# Designing a minibinder against TsaE

The target is the tRNA threonylcarbamoyladenosine biosynthesis protein TsaE from a Paracoccaceae bacterium.

Target sequence: MEMQNNRFDIGNQSSQNILDMACKISCKPTAGDVILLKGPIGSGKTFFARNFILESLKAYQLWDEVPSPSFSLIQVYDMIIPRICHVDLYRLSLRSEVLELGLDELYGDSITLIEWPDRLENRLPERYVQIEFSLDDHHENLRNLSILFVGPNWNHLSSLFGEIF

Starting binder: MVRAYVVRLKKDGELIDIEEVAEDLPRKSIYELRKEEKAKINNPDEDFLLIFREDGRLLQIFLL

Folding the sequences together gives this model.
Amino acid sequence: MEMQNNRFDIGNQSSQNILDMACKISCKPTAGDVILLKGPIGSGKTFFARNFILESLKAYQLWDEVPSPSFSLIQVYDMIIPRICHVDLYRLSLRSEVLELGLDELYGDSITLIEWPDRLENRLPERYVQIEFSLDDHHENLRNLSILFVGPNWNHLSSLFGEIF
Amino acid sequence: MVRAYVVRLKKDGELIDIEEVAEDLPRKSIYELRKEEKAKINNPDEDFLLIFREDGRLLQIFLL
């Protein structure tokens, strides 16, 4: 593991490894946590987000509410406490004040997962964790992950990466 | 039950209008409403469908 407390690089991750990571992380975030999911199409962002949400739903015995096809720009799972907000900005070609005001309302009392966060540019909060997925050059079924914690108060998540990964 | 609005923007982000399209919609009907509203659009990717709970809290945003 790298000696940097705020950054972790994890190689050779299968889809099962990513699923296990999503499930282990799902019970740890607290209200106000923002998780950014970066990477190319097919890199595992949506897979991570959906399994994170599915695992959280299982704690409420709502597993049959598995996330539907992503027609949504923003989807709030208000049956989970704290609620989970899943944001997918892939289709957004133009920044919208309406979208950004909606996000500002949600951040404080939600766990927010954002796919394609670069579409927000300078509108990101000061505090977030970024998970960047990249494809492995030698193994098409494997991914490399780079996790970066920005801002204070991440020990509840960063300890998972120091101990387990 | 939810309340739904279509928000129409110009390509530069300026608001054109806001139309309430459902006042008392069951949550199970949200995706059918999205399908109906998407079918009416002449200018895709600039209009949004916003879904709110009865207490006014945001539940969902679609890009139409």
């Amino acid at each position: 593991m790298e000696m940097q407390n705020n950054r972790f690089d994890i190689g050779n991750q299968s889809s099962q490894n990513i699923l296990d990571m999503a499930c282990k992380i799902s019970c740890k975030p607290t209200a106000g946590d923002v998780i950014l999911l970066k990477g190319p199409i097919g890199s595992g962002k949506t897979f991570f987000a959906r399994n994170f949400i599915l695992e959280s739903l299982k704690a409420y015995q709502l597993w049959d509410e598995v996330p539907s096809p992503s027609f949504s720009l923003i989807q709030v799972y208000d049956m989970i406490i704290p609620r989970i907000c899943h944001v997918d900005l892939y289709r957004l070609s133009l920044r919208s004040e309406v979208l950004e005001l909606g996000l500002d309302e949600l951040y404080g009392d939600s766990i927010t997962l954002i796919e394609w966060p670069d579409r927000l540019e300078n509108r990101l909060p000061e505090r977030y964790v970024q998970i960047e997925f990249s494809l492995d050059d030698h193994h098409e079924n494997l991914r490399n992950l780079s996790i970066l914690f920005v801002g204070p108060n991440w020990n509840h998540l960063s300890s998972l990466f120091g101990e387990i990964f | 039950m939810v309340r739904a609005y279509v928000v129409r923007l110009k390509k530069d982000g300026e608001l054109i209008d806001i139309e309430e399209v459902a006042e008392d919609l069951p949550r199970k009907s949200i995706y059918e409403l999205r399908k109906e509203e998407k079918a009416k659009i002449n200018n895709p990717d600039e209009d949004f469908l916003l879904i709110f709970r009865e207490d006014g809290r945001l539940l969902q945003i679609f890009l139409l």

Binding was never measured; every structure and effect described here is a computed prediction.

## Helix 1 and the edge strand

What does Arg34→Phe do in the binder's helix 1? The arginine rests on target Phe71, near the likewise positive target Arg91. The mutant ranks higher than the starting design and becomes the incumbent. Phe34 still meets Phe71, probably offering an aromatic partner while removing the repulsion.

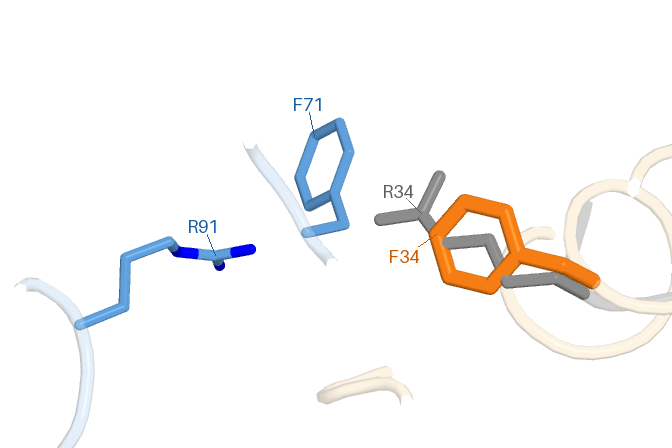
Arg34→Phe beside target Phe71 and Arg91, with the old side chain gray, the new one orange and target residues blue. Each close-up shows one of several predicted models, with close polar atoms joined by dashes; the text goes by what most predictions agree on, which may be fewer bonds.

Binder Lys38, a turn along the helix, also lies near target Arg91, so how does Lys38→Asp fare? It is predicted to weaken binding greatly, and no reliable pose emerges. An opposite charge looks attractive on paper, and the contacts do not explain this result.

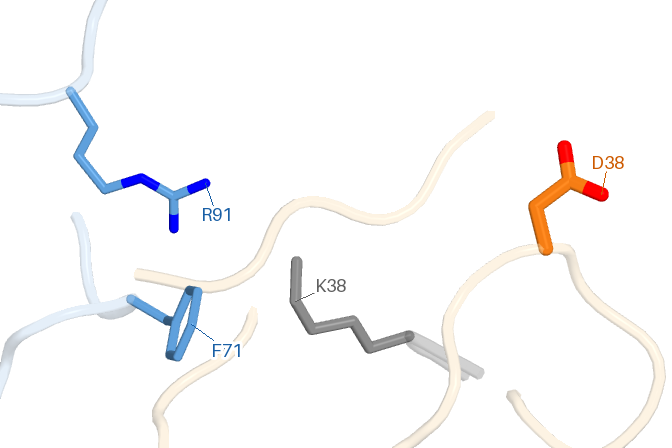
Lys38→Asp, overlaid on the earlier pose, near target Phe71 and Arg91.

What happens with Glu46→Val and Leu63→Tyr together? Glu46, in a binder loop, has no lasting partner, while Leu63, on edge strand 4, lies against target Arg91. The mutant ranks far lower and cannot be placed with confidence. Tyrosine may be too bulky here, but either substitution could be responsible.

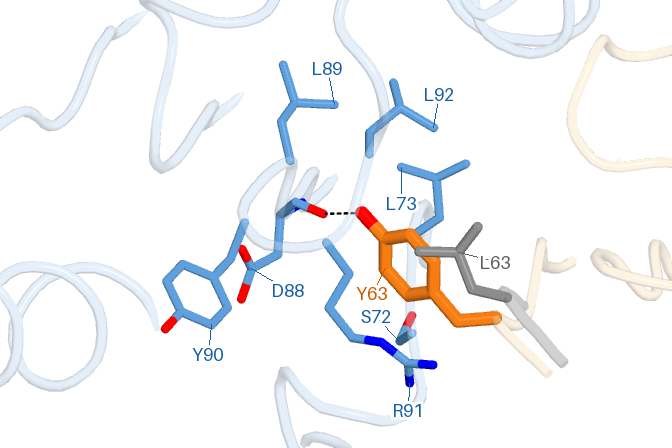
Leu63→Tyr among target Leu73, Tyr90, Arg91 and Leu92.

How does Arg27→Gly affect helix 1, where the arginine forms a salt bridge with target Asp78? Predicted affinity decreases. Gly27 makes no consistent contact, and the lost charge pair is the likely cause, although glycine may also loosen the helix.

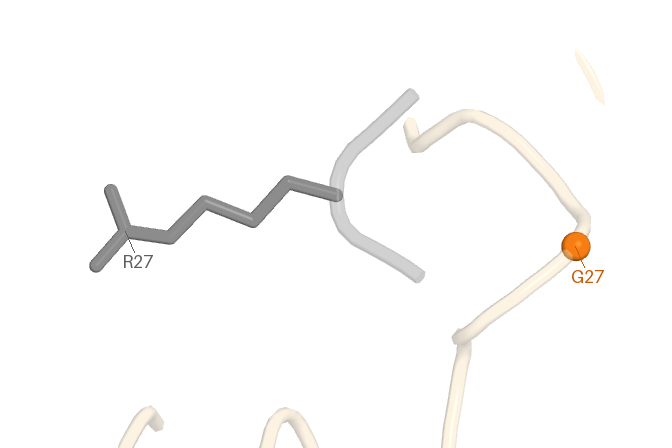
Arg27→Gly, with the old binder overlaid on the new pose and no target residue near enough to show.

What follows from Ile61→Val with Leu63→Glu? Ile61 meets target Leu73 and Ile74 through both its side chain and backbone hydrogen bonds, and Leu63 leans on target Arg91. The ranking is about level, so the incumbent stays. The pose moves, but Val61 preserves the isoleucine's contacts, and Glu63 still meets Arg91 while adding a backbone bond to target Phe71. Strand pairing seems to tolerate these side chains.

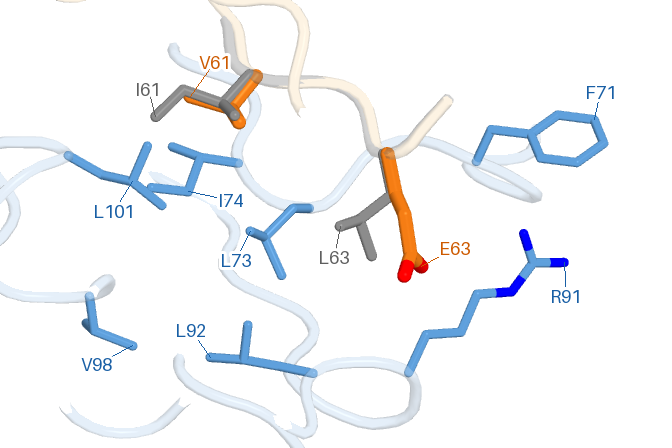
Ile61→Val and Leu63→Glu near target Phe71, Leu73, Ile74 and Arg91.

Arg27 and strand 3's Arg53 both form salt bridges with target Asp78, so what do Arg27→Tyr and Arg53→Tyr do? The mutant comes out far behind in the prediction. Tyr27 only grazes target Gln75, and Tyr53 finds no regular partner. Removing both charges probably leaves this acidic spot poorly matched.

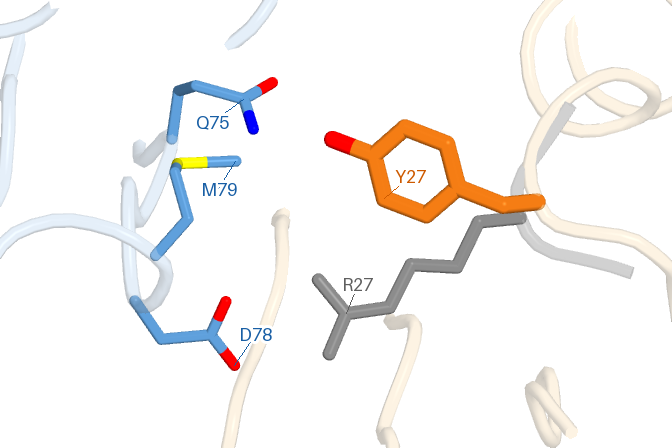
Arg27→Tyr near target Gln75, Asp78 and Met79.

How does Leu63→Thr alone fare, replacing the leucine against target Arg91? Predicted affinity hardly changes, and the incumbent is kept. The binder settles differently, with Thr63 against target Leu73, suggesting that leucine is not essential here.

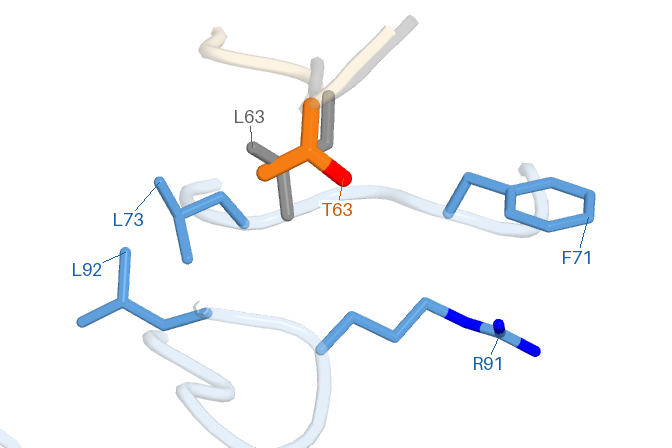
Leu63→Thr near target Phe71, Leu73, Arg91 and Leu92.

## Strand 3 and the surrounding contacts

What comes of Leu49→Met, at a strand 3 residue with no lasting hold on the target? The mutant comes out ahead in the prediction and is the new incumbent. Met49 reaches target Leu73, which binder Phe48 gives up, and binder Arg53 switches from target Asp78 to Glu105. The longer side chain probably gains better access to this hydrophobic patch.

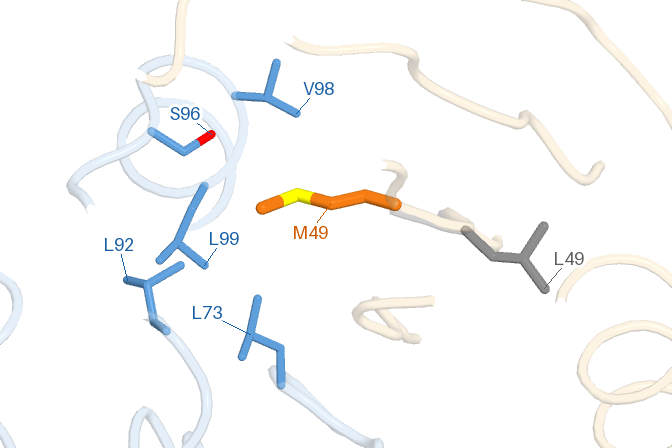
Leu49→Met, with the old binder overlaid on the new pose, near target Leu73, Leu92 and Val98.

Does Phe34→Tyr matter where the binder's ring meets target Phe71? The two designs rank about equally, and Phe34 stays. Tyrosine makes the same contact, so the ring seems to count and the hydroxyl to add little.

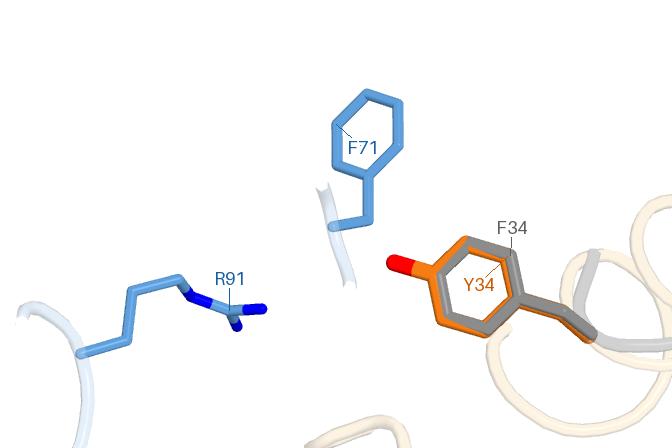
Phe34→Tyr beside target Phe71 and Arg91.

What is the effect of Arg27→Ser on the residue that pairs with target Asp78? The substitution is predicted to weaken binding. Serine, like glycine, fails to engage the target, which points to the long, positive side chain as the missing feature.

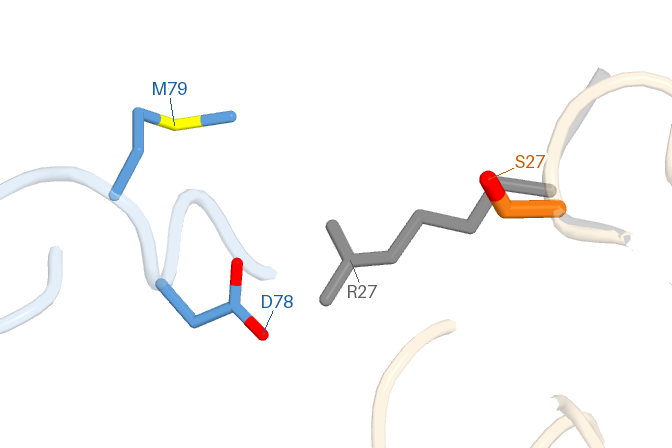
Arg27→Ser near target Asp78 and Met79.

How does Met49→His compare, given that methionine lies on target Leu73? Predicted binding is much the same, and Met49 remains. Histidine touches target Leu73 and Val98 and hydrogen-bonds to Ser96, while the binder loop carrying Gly13 and Leu15 bonds to target Glu97. Lost contacts with target Phe71 and Arg91 may offset these gains.

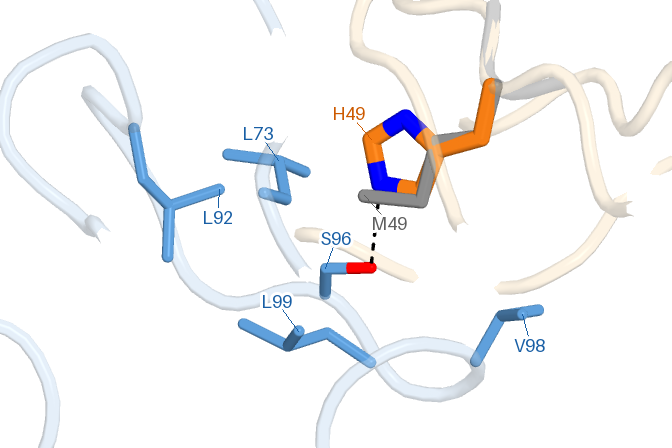
Met49→His near target Leu73, Ser96 and Val98.

What does Leu59→Phe do in strand 4, where the leucine pairs with target Val76 through its backbone? The ranking barely moves, leaving the incumbent in place. Phe59 keeps that bond and lays its ring on Val76, while binder Phe62 leaves target Phe71. The backbone appears to do the main work at this position.

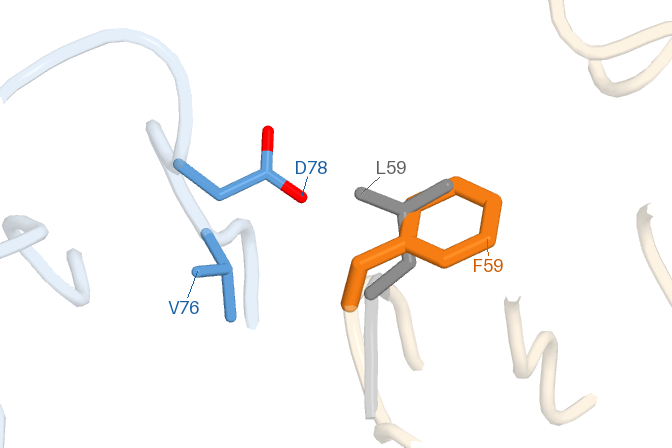
Leu59→Phe near target Val76 and Asp78.

How do Lys11→Ser and Arg27→Tyr fare together? Lys11, in a binder loop, just brushes target Leu94, and Arg27 pairs with target Asp78. Predicted affinity decreases sharply. Neither new residue holds a contact, the binder shifts, and its Met49 leaves target Leu73. Binder Arg53 returns to Asp78, apparently without compensating. Losing Arg27 is the likelier cause, though Ser11 may contribute.

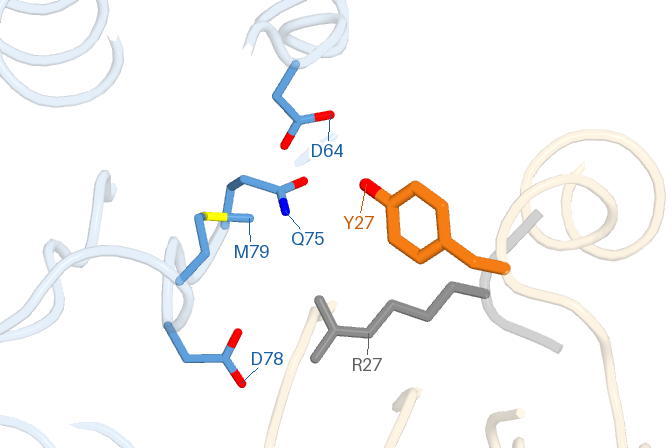
Arg27→Tyr near target Asp64, Gln75, Asp78 and Met79.

## Along the binder's sheet

What results from Val7→Ala with Gln60→Ser? Val7, on strand 1, sits against target Val98; Gln60, on strand 4, hydrogen-bonds to target Ser72 and rests on Gln75. The pair is predicted to strengthen binding, and this mutant becomes the incumbent. Ala7 only skims Val98, and Ser60 keeps just the Gln75 contact. However, binder Leu9 now reaches Val98, and the Gly13 and Leu15 backbones bond to target Glu97. Smaller side chains may let the binder seat more closely, but neither substitution can be credited alone.

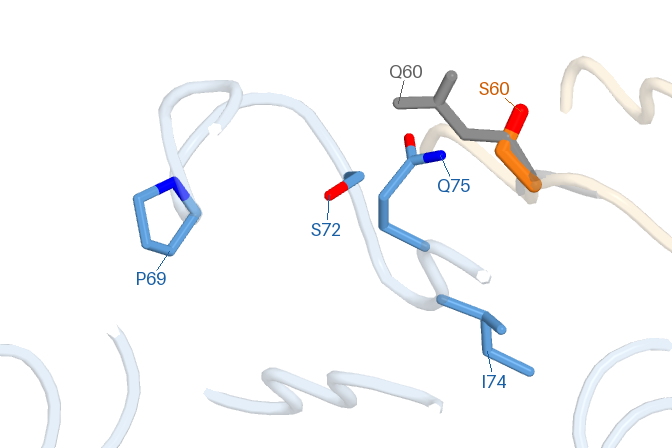
Gln60→Ser near target Ser72, Ile74 and Gln75.

What does Phe62→Tyr change, where strand 4's ring covers target Phe71 and Ser72? The prediction is essentially a tie, so Phe62 stays. Tyrosine retains both contacts and adds a hydrogen bond to target Gln75, which may be worth little more than bonding to water.

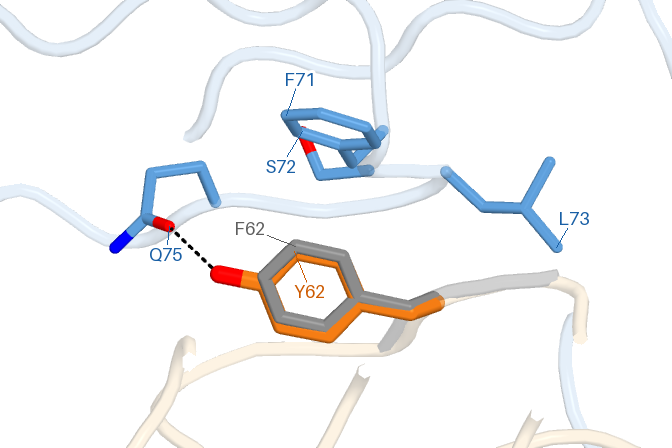
Phe62→Tyr near target Phe71, Ser72 and Gln75.

What about Leu59→Gln with Phe62→Trp, altering the backbone partner of target Val76 and the ring on target Phe71 and Ser72? The mutant ranks about level and is not carried forward. All these contacts survive, suggesting that binder position 59 accepts a polar side chain and position 62 a larger ring.

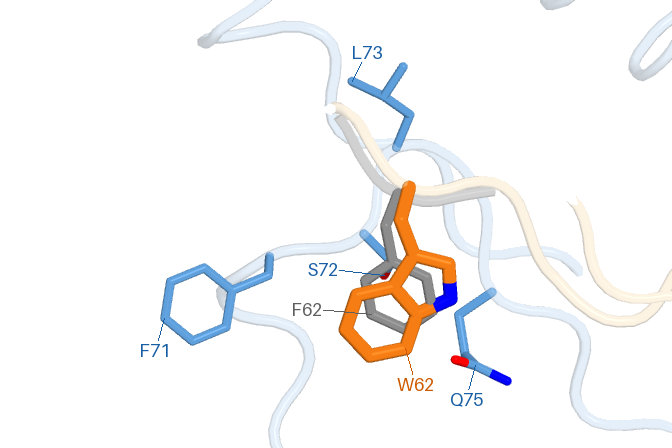
Phe62→Trp near target Phe71, Ser72 and Leu73.

How do Arg53→Glu and Phe62→Arg play out? Arg53 forms a salt bridge with target Glu105, and Phe62 lies on target Phe71 and Ser72. The mutant falls far behind in the prediction, with no dependable pose. Glu53 would face a like charge and Arg62 would give up aromatic packing, so either could be to blame.

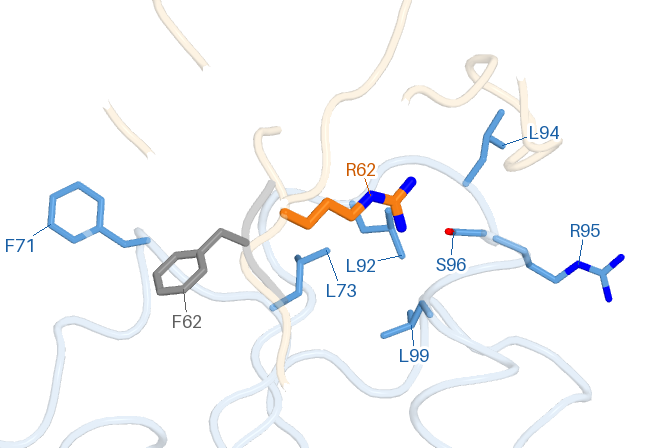
Phe62→Arg, overlaid on the earlier pose, near target Phe71, Leu73 and Arg95.

## The loop facing target Glu97

What do Leu15→Asp and Met49→Leu do? Leu15 bonds through its backbone to target Glu97, and Met49 spans target Leu73 and Val98. The mutant ranks lower. The pose changes, neither new residue engages the target, and binder Gly13 loses Glu97. Aspartate may be repelled by that glutamate, while leucine again seems to lack reach; their shares cannot be separated.

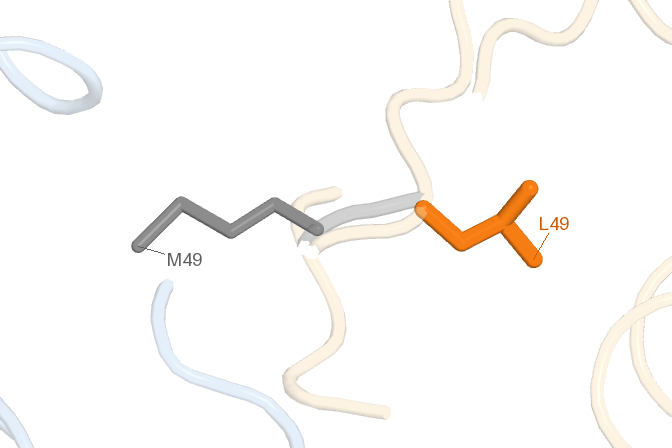
Met49→Leu, with the old binder overlaid on the new pose and no target residue near enough to show.

What does Gly13→Ala do to the binder loop, where glycine makes a backbone hydrogen bond with target Glu97? Predicted affinity decreases greatly. Ala13 only brushes target Glu97 and Leu101, the loop's bonds to Glu97 vanish, and the shifted binder loses its Arg27 salt bridge. The loop probably needs either glycine's backbone freedom or its lack of bulk.

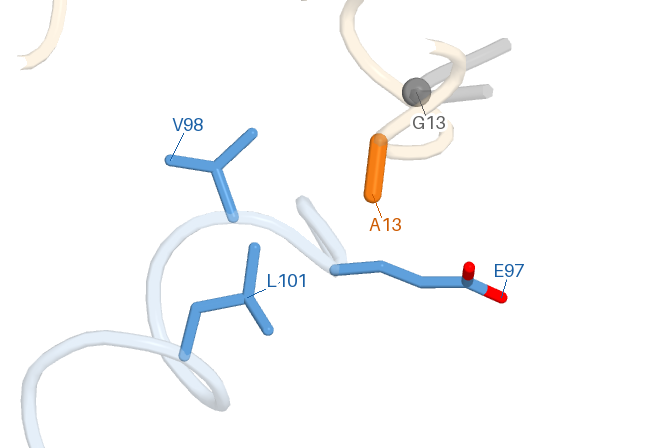
Gly13→Ala, with the old binder overlaid on the new pose, near target Glu97, Val98 and Leu101.

## What the predictions favor

The best design carries Arg34→Phe, Leu49→Met, Val7→Ala and Gln60→Ser. It ranks far higher than the start, and its interface is predicted with confidence.

Final binder: MVRAYVARLKKDGELIDIEEVAEDLPRKSIYELFKEEKAKINNPDEDFMLIFREDGRLLSIFLL

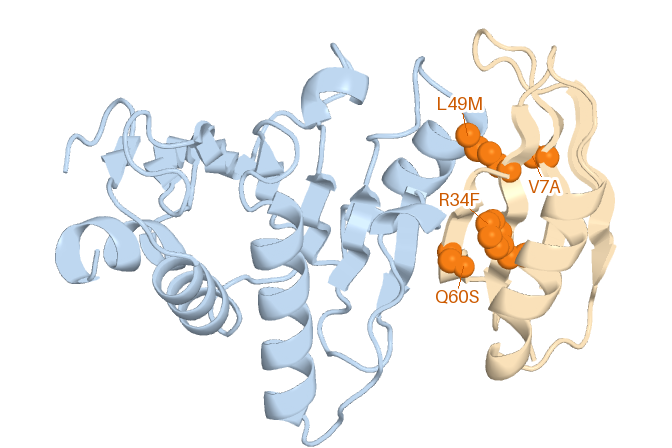
The final complex, with the target pale blue, the binder pale orange and side chains that differ from the start as orange spheres.

The predictions favor an edge strand that pairs with target Leu73, Ile74 and Val76 through the backbones of binder residues 59 and 61, with Leu58 against target Ile74, Gly102 and Leu106. Position 59 accepts varied side chains, and position 63 takes leucine, threonine or glutamate.

Around this strand, they favor aromatic rings at binder positions 34 and 62 for target Phe71. Position 49 needs a side chain that reaches target Leu73 and Val98, as methionine and histidine do, with binder Leu9 and Ile51 also covering Val98. Small residues at positions 7 and 60 are favored as a pair, and Gly13 holds the loop against target Glu97. Arginine belongs at position 27 for target Asp78, while binder Arg53 and Arg57 meet target Glu105 and Asp109.

The substitutions to avoid are those removing Arg27 or Gly13, and aspartate at position 38. Asp15, Glu53, Tyr53, Arg62 and Tyr63 in the binder also deserve caution, though each ranked lower only in combination with another substitution.